# Substitutions in a minibinder against a Cytophagales putative restriction endonuclease domain

A site that mixes exposed hydrocarbon with polar groups poses a double problem: a binder must bury the nonpolar surface without stranding charges or backbone groups away from water. The site examined here, on a putative restriction endonuclease domain-containing protein from Cytophagales, presented such a mixture across helix, strands and loops. All structures and binding outcomes below were computed, not measured.

Target sequence: MTSEEFYTFCQDNPTYKFERDPDGRIFVMPNTGGKTGIRNSKLNLRVGIWNEQTNAGEVFDSSTAFDLPDGSTRSPDVAWVSRERWDALTEQQQEKFPPVCPDFVIELLRADVRSPSDSLSVTKKKMTDVWIKNGCRLAWLIDPKSQTTHIFRANGEIQIIEGFDKSLSGETVLPGFTLTL

Starting binder, 93 residues: LKDQIARLEKILEQVENGEIKDLQATIDELQRILNEVRGKISDSEFGEQLLDLMRDILRDSPGDEVARQQILALQKAFISLFLWELRKILAAQ

The starting binder met the target with its third and fourth helices. From helix 3, F46 lay against target F9, F18, I26, F27 and V28, while L50 and L53 touched target V28. Binder E45 and D60 formed salt bridges with target R25 and R114, respectively, although binder R59 also brought a like charge near R114. Helix 4 ran past the target loop bearing N13, T15 and Y16 to target F9, E5 and M1.

Each mutant was compared with the reference, the best design up to that point, beginning with the starting binder. All substitutions were in the binder.

## L50I and A77Q

The predicted interaction between the target and the L50I/A77Q mutant suffered greatly. In the reference, L50 on helix 3 rested on target V28, and A77 on helix 4 lay against target N13 and made a backbone hydrogen bond to it. The mutant could not be placed reliably, so its contacts were unknown. Either the shifted branch of isoleucine or the bulk of glutamine might have disturbed the fit, and neither was kept.

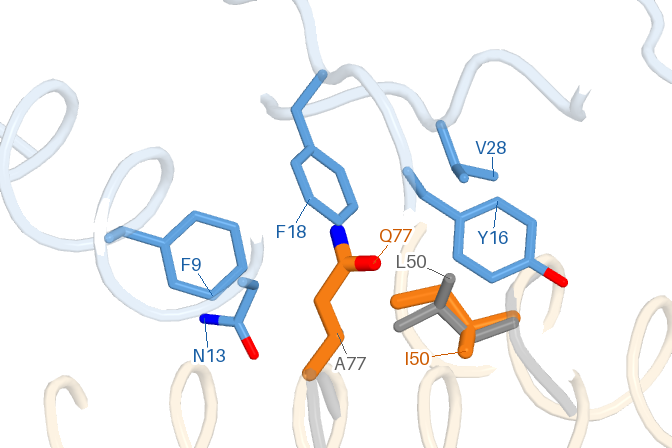
A77Q and L50I laid onto the reference pose near target F9, N13, Y16, F18 and V28, with old side chains gray, new ones orange and target residues blue. Dashes in these pictures mark polar contacts in a single prediction; some don't hold up in repeat predictions, and the text doesn't count them.

## D43F

When D43F was put into the binder, predicted affinity for the target rose sharply. The loop residue D43 had only grazed target G24, whereas F43 packed against I26 on a target strand. Binder L81 also gained contact with I26, while binder W84 lost its hydrogen bond to target E5. The ring probably helped by covering nonpolar surface that a carboxylate suits poorly. This mutant became the reference.

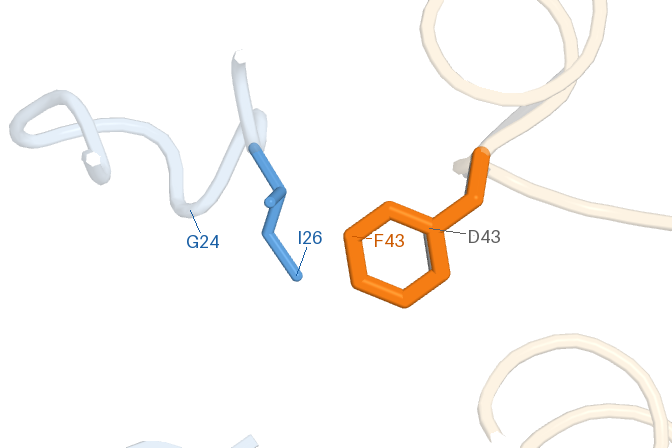
D43F with target G24 and I26.

## F46L and L74Y

Our model suggested that F46L with L74Y severely hindered recognition of the target. F46 had occupied the hydrophobic patch around target F18 and I26, and L74 on helix 4 had leaned on target Y16. No dependable binding mode emerged for the mutant, which was dropped. Leucine may have underfilled the patch, or tyrosine crowded the target loop, but the effects could not be separated.

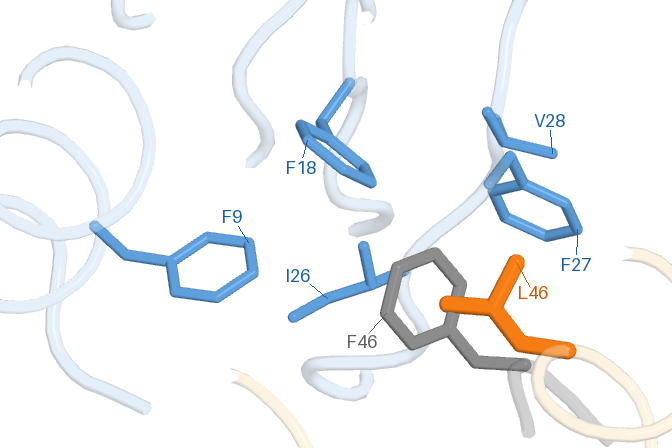
F46L with target F9, F18, I26, F27 and V28.

## Q70N

Against the reference, the Q70N mutant lost heavily on predicted affinity. Q70, on helix 4, had made a backbone hydrogen bond to target Y16, and the mutant's placement was uncertain. Asparagine keeps the amide but is one methylene shorter, so reach may have mattered, although a backbone bond alone did not explain such sensitivity.

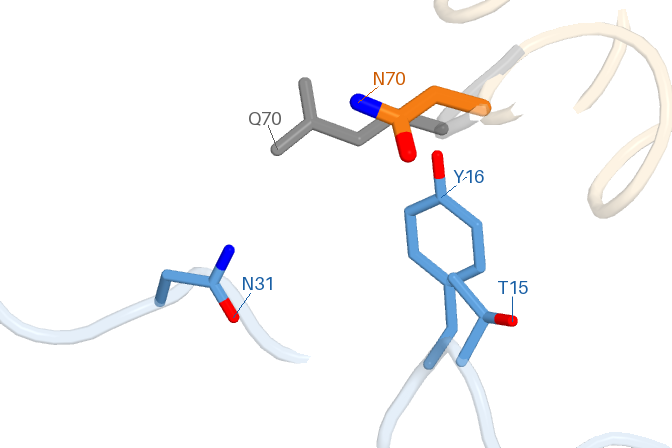
Q70N with target T15, Y16 and N31.

## W84V

On this prediction, W84V would make binding much weaker. The indole of W84, on helix 4, had covered target M1 and E5, whereas valine kept no steady contact. The binder also shifted: its F46 gained target M1 and F6 but left F18 and F27, and target I26 gained binder Q49 but lost binder F43. The large ring thus appeared to help hold the whole interface in register, and it was retained.

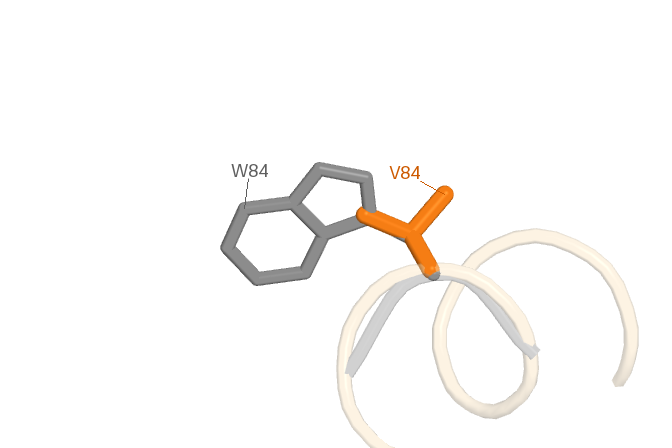
W84V, with the old binder laid onto the new pose and no target residue near enough to draw.

## Q70I

The modelled interaction between the target and the Q70I mutant suffered badly. The reference's backbone hydrogen bond to target Y16 could not be assessed in the mutant, which lacked a trustworthy pose. Isoleucine is nonpolar and branches next to the backbone, and either property might have been unsuitable at this helical position.

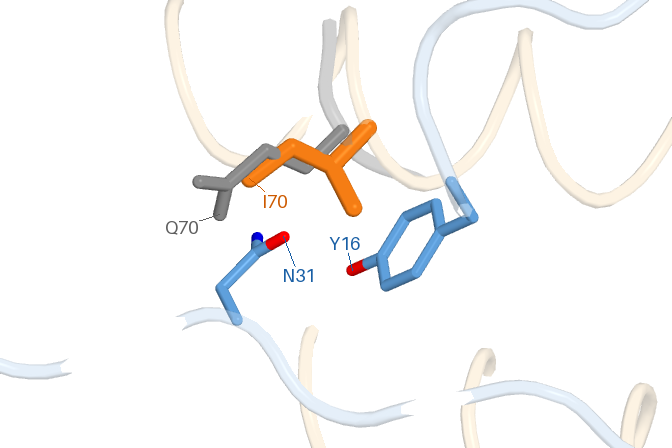
Q70I with target Y16 and N31.

## A77Q

Putting A77Q alone into the binder made computed affinity fall steeply. In the reference, the alanine sat against target N13 and F18 and kept its backbone hydrogen bond to N13; the mutant found no convincing placement. Helix 4 probably approached the target too closely here to admit glutamine. This substitution could therefore have accounted for the earlier L50I/A77Q result, leaving the effect of L50I unknown.

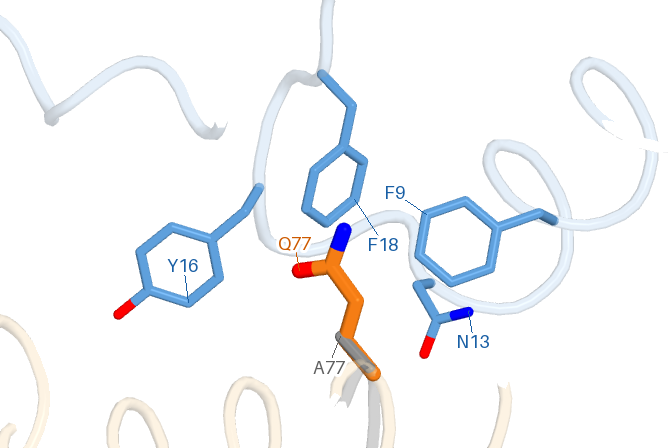
A77Q laid onto the reference pose, with target F9, N13, Y16 and F18.

## Q49A and Q70Y

The model suggested that Q49A with Q70Y strongly hindered recognition. Q49, on helix 3, had both packed against target V28 and hydrogen-bonded to its backbone, a bond that an alanine side chain cannot make. Q70Y introduced a bulky ring at the position bonded to target Y16. The mutant complex was too uncertain to interpret, and the loss could not be assigned to either substitution.

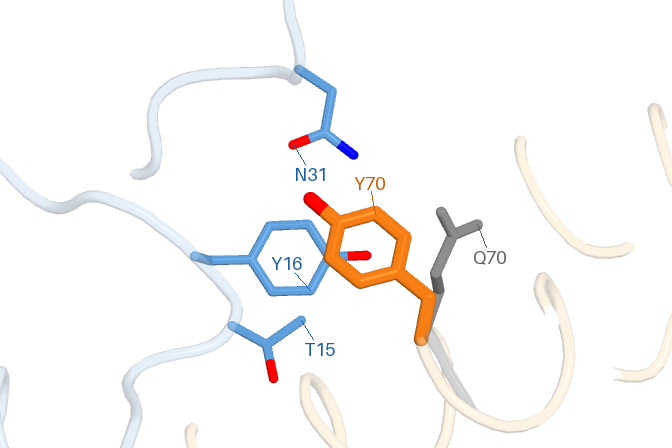
Q70Y laid onto the reference pose, with target T15, Y16 and N31.

## F43A and W84R

Compared with the reference, the F43A/W84R mutant lost by a wide margin on expected affinity. Two aromatic residues were removed together: F43, which had covered target I26, and W84, which had covered target M1 and E5. Arginine could in principle pair with E5, but no reliable pose was obtained to support that. Lost nonpolar packing was a plausible cause, with each position's share unresolved.

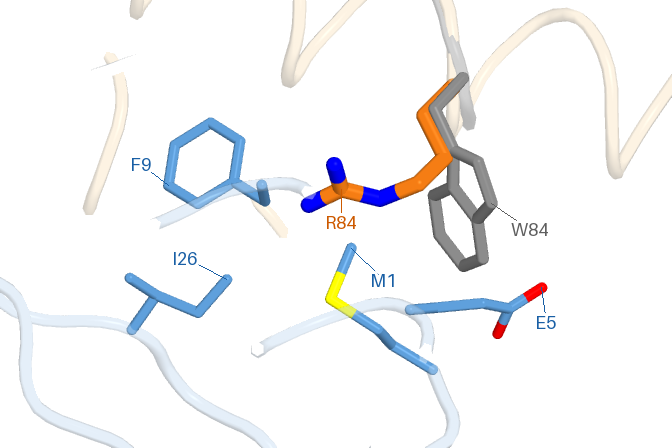
W84R laid onto the reference pose, with target M1, E5, F9 and I26.

## K40V and D64S

On this prediction, K40V with D64S would make binding stronger. Both positions lay in binder loops, and neither touched the target consistently before or after, so contacts did not explain the gain. Removing the two charges may have altered loop conformation, but neither substitution was tested alone. Both joined D43F in the new reference.

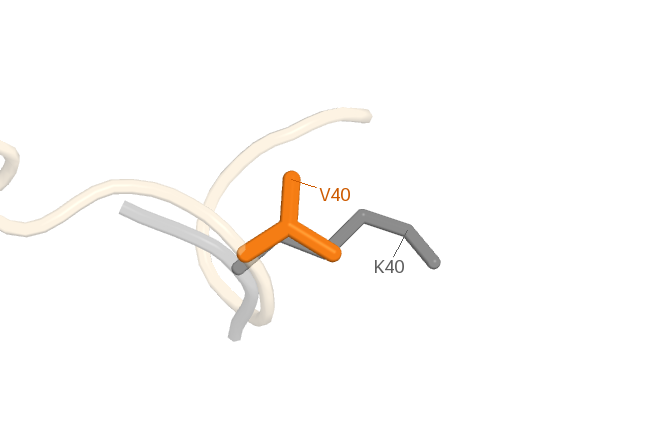
K40V, with no target residue near enough to draw.

## Q49L and L74Y

The target's predicted interaction with the Q49L/L74Y mutant suffered severely. Leucine lacks the amide with which Q49 had bonded to the backbone of target V28, and tyrosine enlarged the side chain that had rested on target Y16. The mutant could not be positioned with confidence. L74Y had now appeared in two unfavorable pairs, but each partner could have caused the loss by itself.

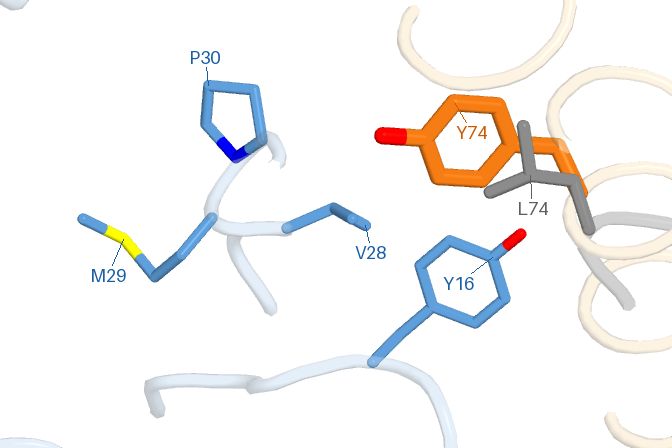
L74Y with target Y16, V28, M29 and P30.

## F43M

When F43M was introduced, predicted affinity fell. Methionine still packed against target I26, and elsewhere binder S80 gained contact with target F9 and binder W84 regained its hydrogen bond to target E5. The added contacts did not yield a better design. A flat, rigid ring may cover I26 more effectively than a flexible thioether chain, and F43 was kept.

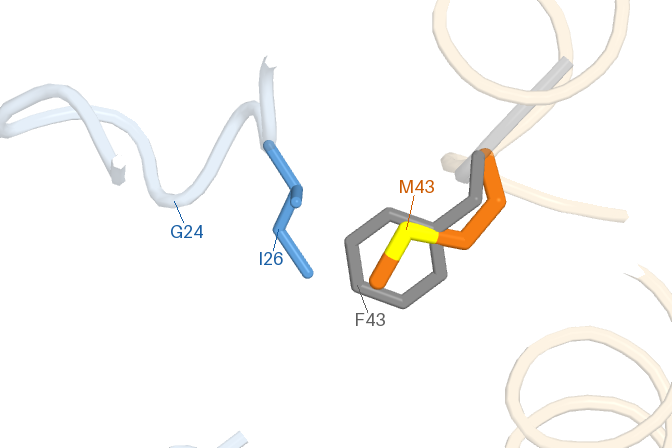
F43M with target G24 and I26.

## L81R

Our model suggested that L81R greatly hindered recognition of the target. L81, on helix 4, had spanned target F9 and I26, and the arginine mutant had no well-defined binding mode. The likely difficulty was burial of a charged group between two hydrocarbon side chains, with little to repay the loss of its surrounding water.

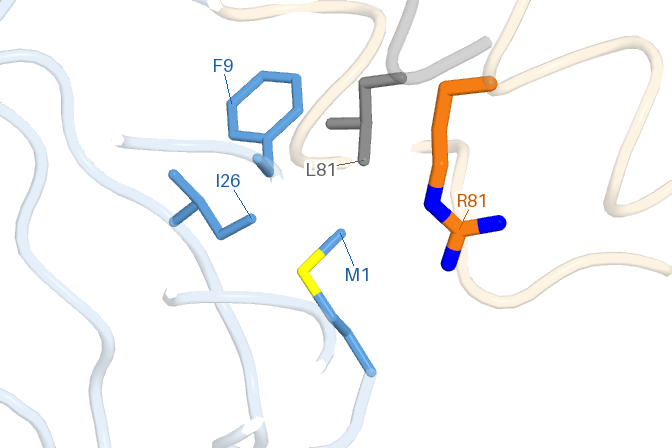
L81R with target M1, F9 and I26.

## F46Q

Against the reference, the F46Q mutant lost decisively on modelled affinity. Phenylalanine had reached target F9, F18, I26, F27 and V28, whereas glutamine lay only against target R25 and I26. Binder F43 also lost target I26, and binder A77 exchanged target N13 for F18. New contacts from binder S80 to target F9 and from binder L81 to target M1 did not compensate. A polar amide was apparently a poor replacement for a ring on this hydrophobic patch.

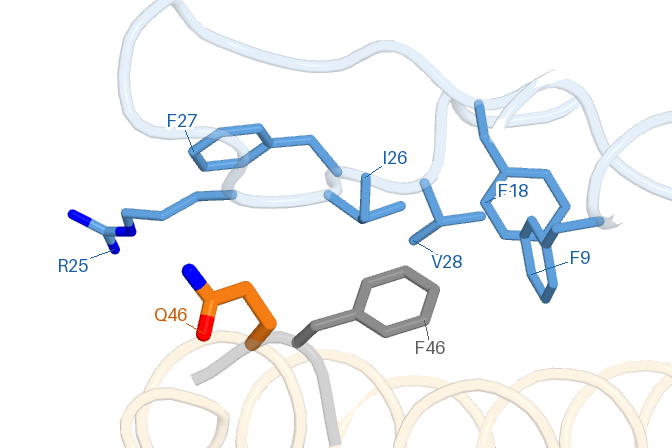
F46Q with target F9, F18, R25, I26, F27 and V28.

## Q70I in the K40V/D43F/D64S background

By this prediction, Q70I would again make binding far weaker. Q70 still made its backbone hydrogen bond to target Y16 in the reference, and the mutant once more lacked a credible pose. The loop substitutions had not relaxed the preference for glutamine, whose structural basis remained unclear.

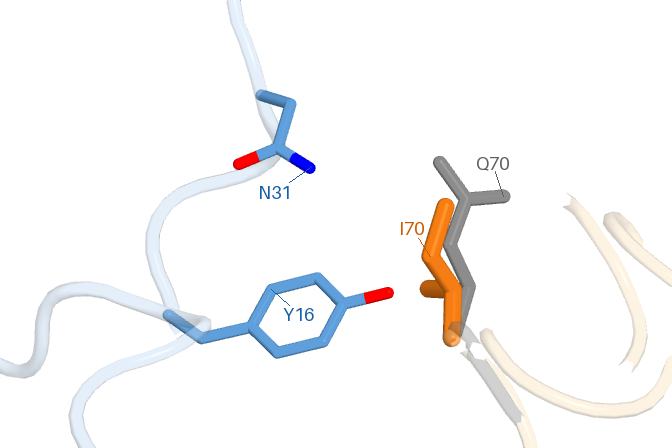
Q70I laid onto the reference pose, with target Y16 and N31.

## L50V

The computed interaction between the target and the L50V mutant benefited. Valine preserved the contact with target V28 using a shorter side chain. Binder A77 gained target F18, while binder F46 gave up target F9 and V28. The smaller residue may have let the helices settle more comfortably, although this exchange of contacts did not clearly explain the gain. L50V was carried into the reference.

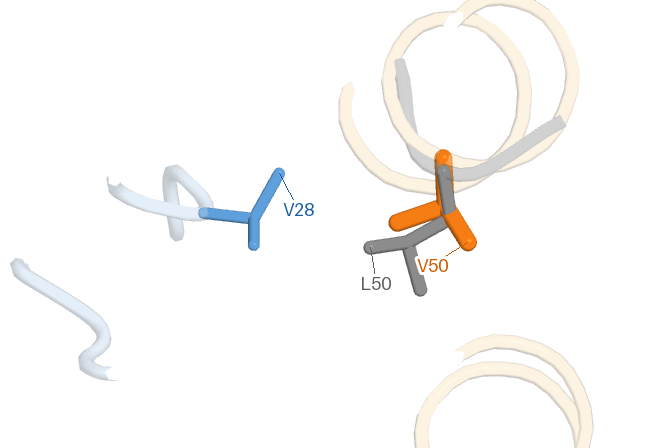
L50V with target V28.

## Q49F

With Q49F in the binder, predicted affinity fell sharply. The ring touched target V28, R114 and S115, but glutamine's hydrogen bond to the V28 backbone was gone. Binder F46 regained target V28 but lost F18, while binder F43 and V50 parted from target I26 and V28, respectively. The substitution probably both deprived a backbone group of its partner and displaced neighboring side chains, and it was not kept.

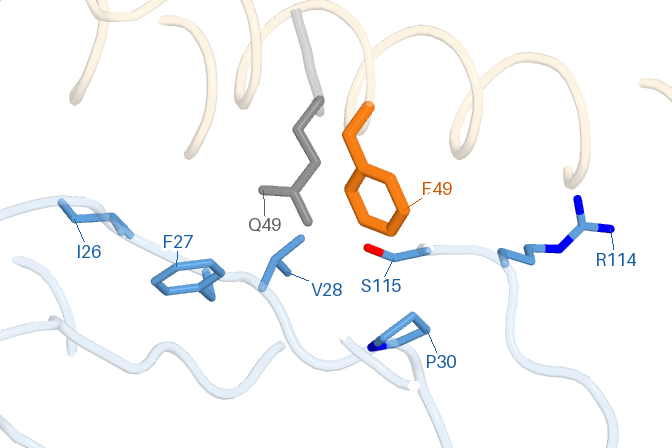
Q49F with target I26, F27, V28, P30, R114 and S115.

## K40V, D43F, L50V and D64S combined

The best design of the series carried these four substitutions. It ranked far above the starting binder in predicted binding, and its interface was modelled with confidence.

Final sequence: LKDQIARLEKILEQVENGEIKDLQATIDELQRILNEVRGVISFSEFGEQVLDLMRDILRDSPGSEVARQQILALQKAFISLFLWELRKILAAQ

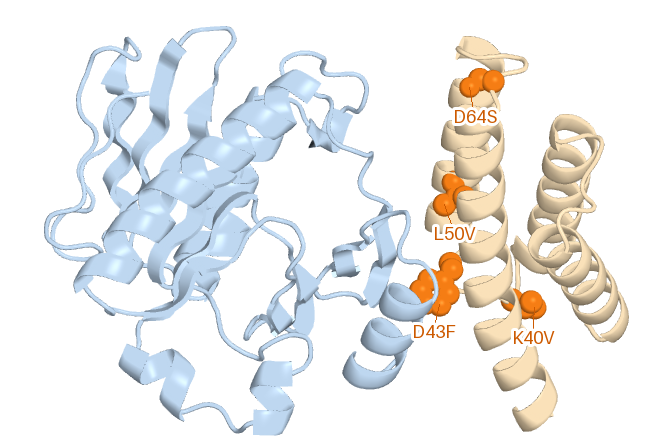
The whole final complex, with the target pale blue, the binder pale orange and side chains that differ from the start as orange spheres.

The predictions favored a hydrophobic center built over target F9, F18, I26 and V28. Phenylalanine was preferred at binder position 43, over I26, and at position 46, against F18 and I26. Binder L81 bridged F9 and I26, while a compact valine at position 50 joined binder L53 on V28. Along helix 4, the preferred residues were a small alanine at position 77, close to target N13 and F18, and a large tryptophan at position 84, over target M1 and E5. Binder A73 and L74 covered target Y16.

Among polar residues, the predictions favored glutamine at position 49, which bonded to the target's strand backbone, and at position 70, where every replacement tried fared poorly even though Q70 was not among the final contacts. A salt bridge from binder E45 to target R25 and a hydrogen bond from binder K76 to the backbone of target D12 were present but untested, and binder V40 and S64 were supported only as a pair. The computed results argued against charge at position 81, a polar amide at 46, added bulk at 77, a small side chain at 84, and an aromatic ring in place of the hydrogen-bonding glutamine at 49.